Editing a minibinder against a Microbacterium transcriptional regulator

The target was a transcriptional regulator from Microbacterium, or possibly one domain of it.

Target sequence: MILVRQEIGDVLRDFRQQQGQTLRQVASRASVALGYLSEVERGQKEVSSEILASVTEALGVSMAEVMRRVGDRLAVLEGIEDAFPDVVPDDLVAEVEPELSLR

Starting binder sequence: MSFVARHFFLKYYRNILNSPDFSSEQQEEYEDRVDAAMRRFPGDDSPEALDVIERYAVAVLEEIFPEIEFLEELARSIRAAFVFLKRALSQ

In silico complex, binder last:
């Protein structure tokens, strides 16, 4: 399943990392809790339009650019989703070595 | 990793760990740690990068779920997901 909130979070994190800003720096500038922004970037929280506007302003990027990149990512994922079955084939699981942990 | 590799691994991980035997906290911790590791290799879907992430994902699985009686089966399923990703991303 493709979740829009995950793609929004990924795009926000990509801009932040590209700009060399820490999560704490962006959260402070956007006046949001550090833990909340972390959950937004990981796609575990839906972000309101108001909070998204504050975060994009803190990142110095337009909301239109964020949403354009989200749309581009969704188009790619929707175009290839059928090539990736929902589960790994059972015969492949049976062929893999039982134990290759780092222990 | 590219966003494509991360997206499909998280899809397979969630299906593998979709069981009442796992707490929501265990599932969140696993996802957070493996996702963070994948983001340390931005845009790098090479077999070598995928091998590093696979080994880490199995190690994290064994750390978070040490008491699960089917742990080796889960580790095998995780490794199979990475084998499949390597093949699919290589065409």
């Amino acid at each position: 399943m493709i979740l829009v909130r995950q793609e929004i979070g990924d795009v926000l994190r990509d801009f932040r990392q590209q700009q060399g800003q820490t999560l704490r720096q962006v959260a402070s500038r956007a006046s949001v809790a550090l833990g909340y922004l972390s959950e937004v970037e990981r796609g575990q929280k839906e972000v309101s339009s108001e909070i998204l506007a504050s975060v994009t302003e803190a990142l110095g990027v337009s909301m239109a650019e964020v949403m354009r990149r989200v749309g581009d990512r969704l188009a790619v994922l929707e175009g290839i989703e059928d090539a990736f079955p929902d589960v790994v084939p059972d015969d492949l699981v049976a062929e893999v070595e039982p134990e290759l942990s780092l222990r | 990793m590219s966003f494509v590799a991360r997206h499909f691994f998280l899809k397979y991980y969630r299906n593998i760990l979709n069981s009442p035997d796992f707490s929501s906290e265990q599932q969140e911790e696993y996802e957070d740690r493996v996702d963070a590791a994948m983001r340390r290799f931005p845009g790098d879907d090479s077999p070598e990068a995928l091998d590093v992430i696979e080994r880490y994902a199995v190690a994290v699985l064994e750390e978070i779920f040490p008491e699960i009686e089917f742990l080796e089966e889960l580790a095998r399923s995780i490794r199979a997901a990475f084998v499949f990703l390597k093949r699919a991303l290589s065409q």

Everything said here about structure and binding comes from computational prediction, not measurement.

The first mutant, R6Q+H7I, scored below the starting design. In the binder's first helix, Arg6 had sat near the like-charged target Arg73, and His7 had rested against target Leu77. Removing a repulsion and adding a hydrophobic side chain can each help, but this mutant could not be placed reliably on the target, so the cause stayed unclear.

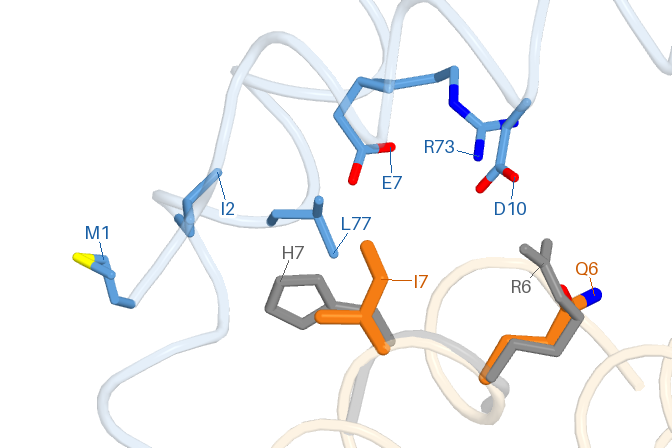
R6Q+H7I overlaid on the earlier pose near target Arg73 and Leu77, with old side chains gray, new ones orange and target residues blue. The close-ups each come from a single predicted structure, whose polar contacts are dashed; a bond that most other predictions lack is treated as absent in the text.

L71K was predicted to be neutral, so the starting design remained the parent sequence, the one on which edits were made. Neither side chain at this fourth-helix position held a steady target contact. Elsewhere, binder Asp35 lost its salt bridge to target Arg13 at no evident cost.

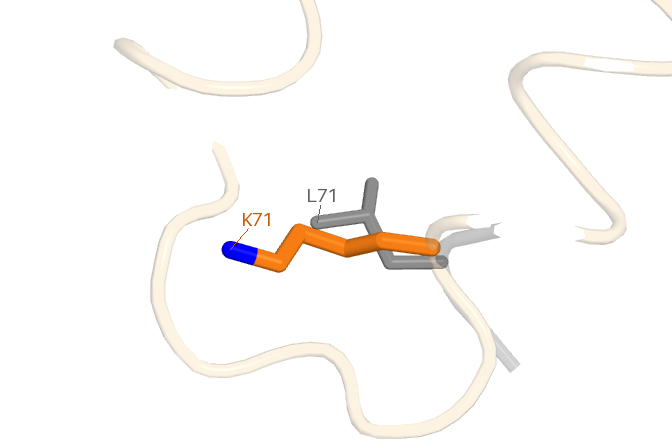
L71K, with no target residue near enough to draw.

R39K+R79M+F84R left computed binding about level and was not kept. Binder Arg39 had paired with target Asp10, and binder Arg79 had touched target Leu100. Binder Phe84 had lain among target Phe84, Pro85, Pro89 and Leu92, a nonpolar patch seemingly ill suited to arginine. The new pose was too uncertain to explain the tolerance.

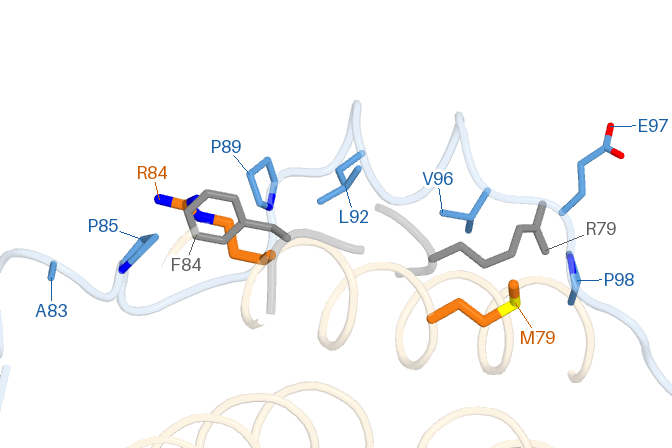
R79M and F84R near target Pro85, Pro89, Leu92 and Val96.

With Y12H+A81N, computed binding went down. Binder Tyr12 had hydrogen-bonded to the backbone of target Pro85 and covered the loop from there to Val88, which binder Ala81 only grazed. The shorter histidine may not have spanned that loop, although two edits and an unreliable pose left this open.

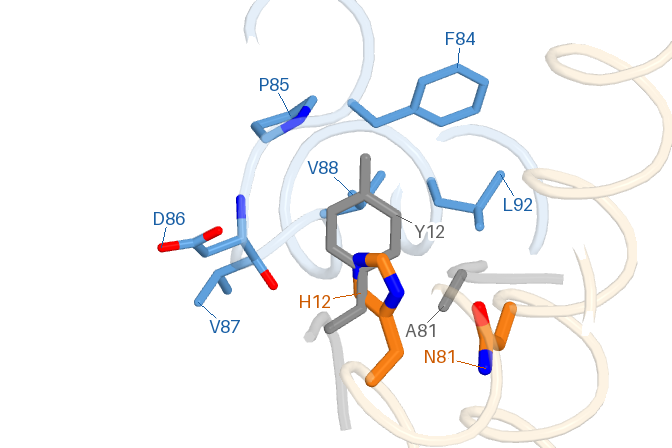
Y12H+A81N beside the target loop from Phe84 to Val88.

H7F+R39K+V83T was computed to be unfavorable. Binder His7 had touched target Leu77, binder Arg39 had bridged to target Asp10, and binder Val83 had met target Leu92. No dependable pose emerged. Threonine's hydroxyl might suit a leucine neighbor poorly, but its effect was not isolated.

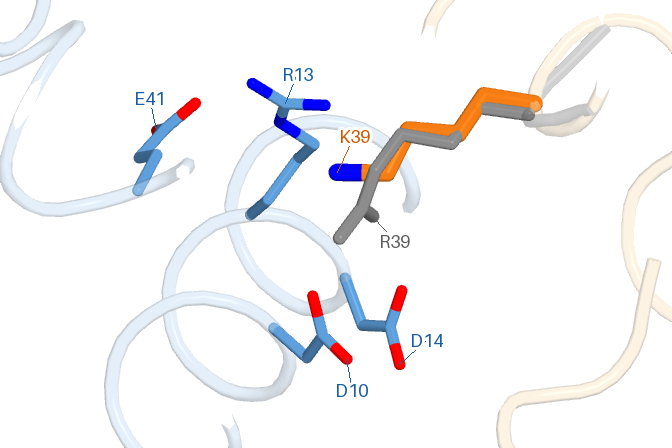
R39K overlaid on the earlier pose near target Asp10, Arg13 and Asp14.

E62P scored below the parent sequence. Binder Glu62 had only brushed target Ser101, and the mutant's placement was uncertain. Proline lacks the backbone hydrogen that helices use for bonding, so disruption of the third helix was a likelier cause than a lost contact.

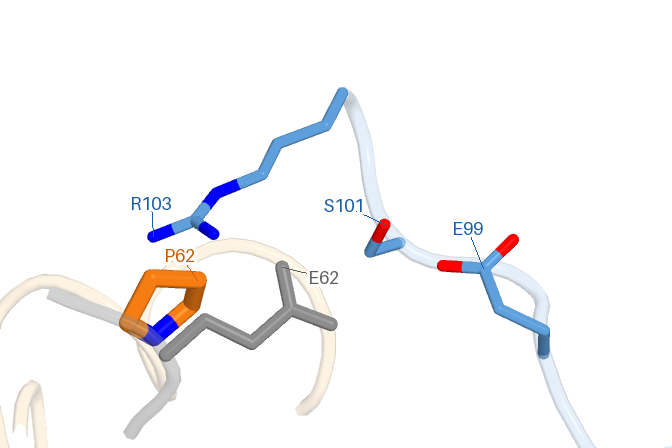
E62P overlaid on the earlier pose near target Glu99, Ser101 and Arg103.

F8K+A80E was predicted to be deleterious. Binder Phe8 had nestled against target Leu77, Ile80 and Phe84, and binder Ala80 against target Leu92 and Val93. Both edits put charge where nonpolar surfaces had met, a plausible penalty, though there was no trustworthy pose to check.

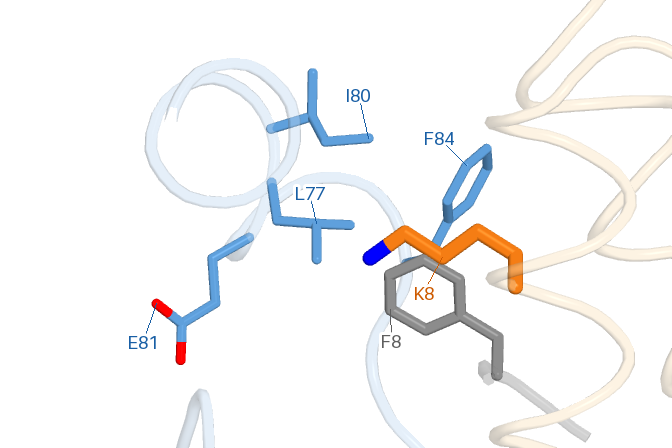
F8K near target Leu77, Ile80, Glu81 and Phe84.

R76Y made no appreciable difference to computed binding and was set aside. Binder Arg76 had leaned on target Val93 and Val96. Tyrosine's contacts could not be established, but the tie suggested that arginine was not essential here.

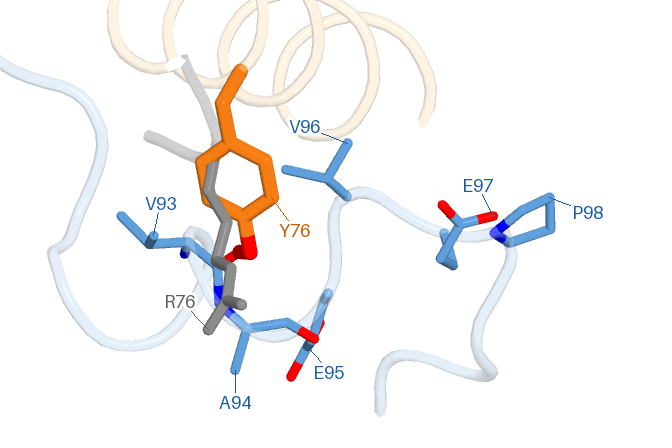
R76Y near target Val93, Val96 and Pro98.

Computed binding fell with Y12I+R55L. Binder Arg55 had no lasting target partner, whereas binder Tyr12 had offered the target's Pro85 loop a ring and a hydroxyl, both absent from isoleucine. That made Y12I the stronger suspect, although the mutant's pose was unresolved.

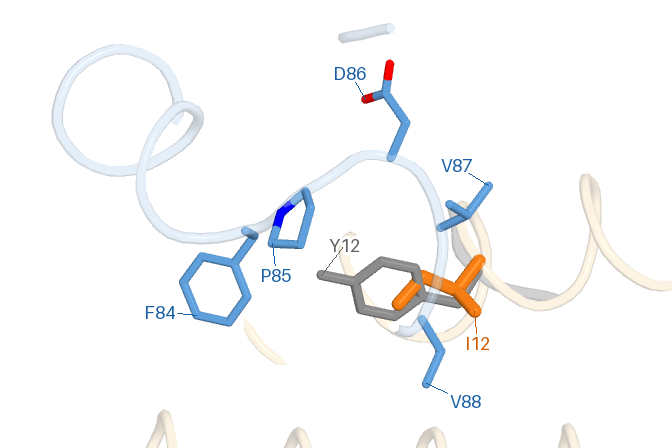
Y12I overlaid on the earlier pose beside target Phe84 to Val88.

F84L+A88Y scored above the parent sequence and replaced it. In the binder's fourth helix, Leu84 kept contact with target Pro85 and Leu92, gave up Phe84 and Pro89, and gained Val88. Binder Tyr88 spread over target Ala83, Phe84 and Pro85, where alanine had reached only Phe84. Together the edits moved an aromatic ring one turn along the helix, perhaps fitting this nonpolar stretch better.

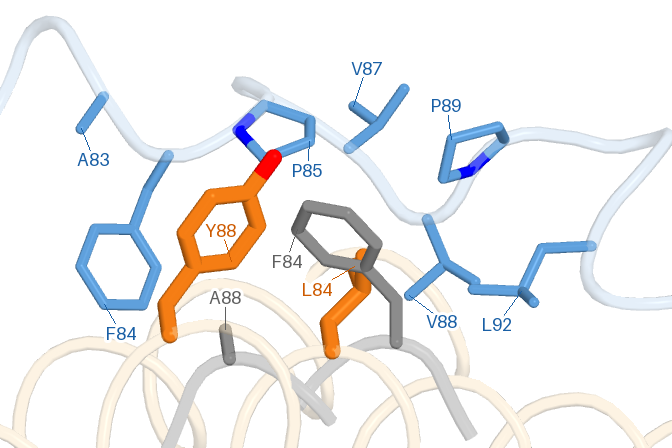
F84L+A88Y near target Ala83, Phe84, Pro85, Val88 and Leu92.

E28S was predicted to be beneficial and was carried forward. In the binder's second helix, Glu28 had formed a salt bridge with target Arg42; serine instead hydrogen-bonded to target Ser38. Farther away, binder Arg6 switched its salt bridge from target Asp10 to Asp14. The small polar side chain may have let the binder settle differently, outweighing the lost charge pair.

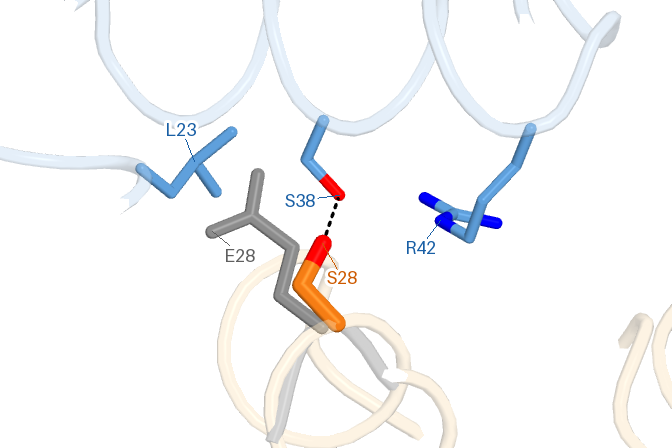
E28S near target Leu23, Ser38 and Arg42, with the old binder overlaid on the new pose.

Computed binding went up with F8Y+D35T+V60L, which became the parent sequence. Binder Tyr8 touched target Phe84 as phenylalanine had, and binder position 60 still had no steady target contact. Binder Asp35 had paired with target Arg13 but also sat near the negative Asp14, whereas threonine hydrogen-bonded to target Gln17. A neutral group may suit such mixed charges, but no single edit could be credited.

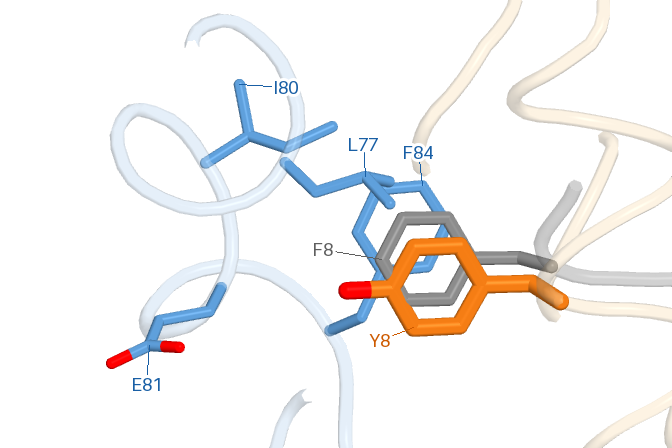
F8Y near target Leu77, Ile80 and Phe84.

Y12L+L85W scored far below the parent sequence. Binder Leu12 kept neither tyrosine's hydrogen bond to target Pro85 nor its packing along the loop, and binder Trp85 settling against target Phe84 did not compensate. This was the third Tyr12 replacement to accompany a predicted loss, which pointed to its importance, though each came with another edit.

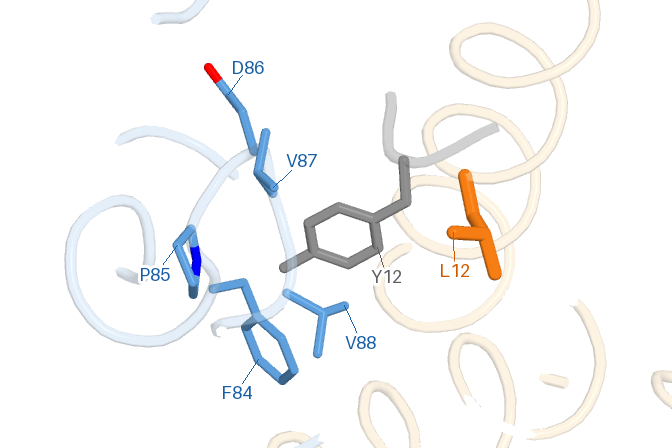
Y12L beside target Pro85, Asp86, Val87 and Val88.

F3H+A80G+A81G was computed to be strongly unfavorable. Binder Phe3 had lain against target Arg73, Val76 and Leu77, and binder Ala80 against target Leu92 and Val93. Histidine is smaller and more polar than phenylalanine, and adjacent glycines tend to loosen a helix. Without a credible pose, either explanation remained possible.

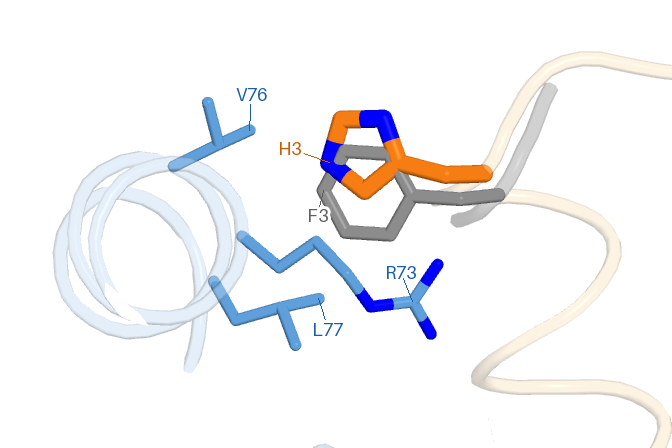
F3H near target Arg73, Val76 and Leu77.

L10Y+S28V sent computed binding sharply down. Binder Tyr10 pressed on target Arg13, which leucine had scarcely reached. Binder Val28 met target Leu23 and Leu34 but lacked the hydrogen bonds serine had by then made to target Ser38 and Arg42. Binder Tyr12 also lost its bond to target Pro85, suggesting that the new packing came with a wider disturbance.

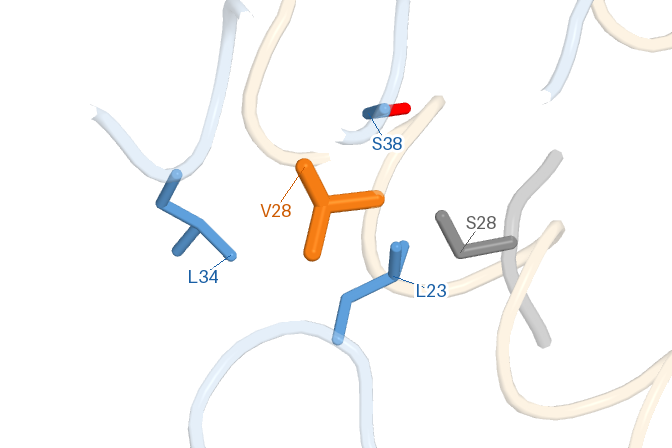
S28V near target Leu23, Leu34 and Ser38, with the old binder overlaid on the new pose.

D32E+R39E was predicted to be highly deleterious. Binder Asp32 had formed salt bridges with target Arg13 and Arg16, but the longer glutamate kept only the one to Arg16. Binder Arg39 had rested on target Gln17, while its replacement brought a negative charge near target Asp14. Lost attraction and added repulsion may both have contributed.

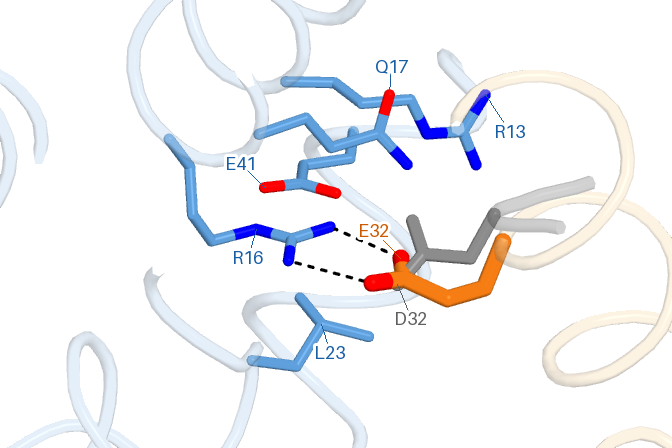
D32E near target Arg13, Arg16, Gln17 and Glu41.

F3W+A36L was computed to be favorable and was kept. Binder Trp3 met the same target residues as phenylalanine, Arg73, Val76 and Leu77, with a broader ring system. Binder Leu36 packed against target Gln17, which alanine had only skimmed. Fuller packing at either site could have explained the gain.

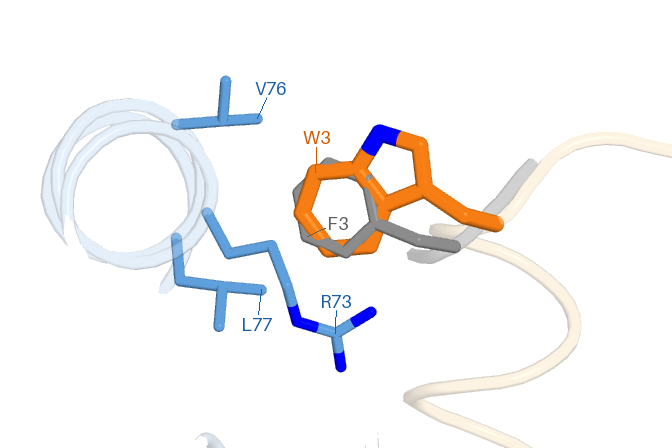
F3W near target Arg73, Val76 and Leu77.

That last mutant was the best design overall, with predicted binding far above the start. It carried F3W+F8Y+E28S+D35T+A36L+V60L+F84L+A88Y.

Final binder sequence: MSWVARHYFLKYYRNILNSPDFSSEQQSEYEDRVTLAMRRFPGDDSPEALDVIERYAVALLEEIFPEIEFLEELARSIRAAFVLLKRYLSQ

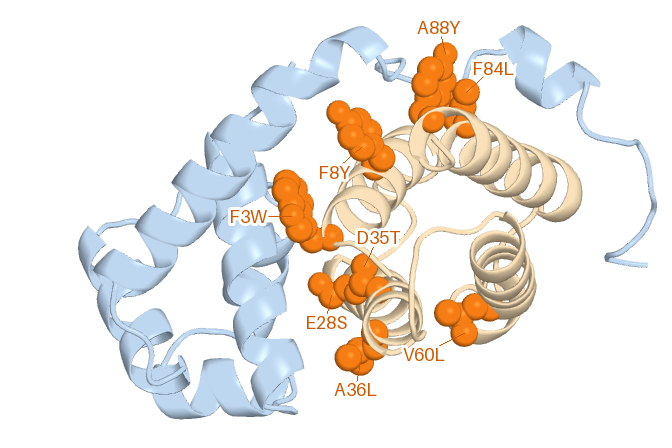
The whole final complex, with the target pale blue, the binder pale orange and side chains that differ from the start as orange spheres.

Against this target, the predictions favored broad nonpolar packing from the binder's first and fourth helices. In the first, that meant a large aromatic at position 3 against target Val76 and Leu77, an aromatic at 8 against target Phe84, and tyrosine at 12 to cover the target's Pro85 loop and bond to its backbone. In the fourth, it meant Ala80, Val83 and Leu84 around target Leu92, with binder Tyr88 over target Ala83 to Pro85.

Along the binder's second helix, the predictions favored mostly polar matching: serine at 28 for target Ser38, a short acid at 32 for target Arg13 and Arg16, threonine at 35 and leucine at 36 for target Gln17, and a positive charge at 39 near target Asp14. They disfavored mutants that replaced binder Tyr12 or His7, put charges at 8 and 80, placed valine at 28 or an acid at 39, or introduced proline or paired glycines into a helix. Among the retained edits only E28S was tested alone, so most of these preferences were inferred from combinations.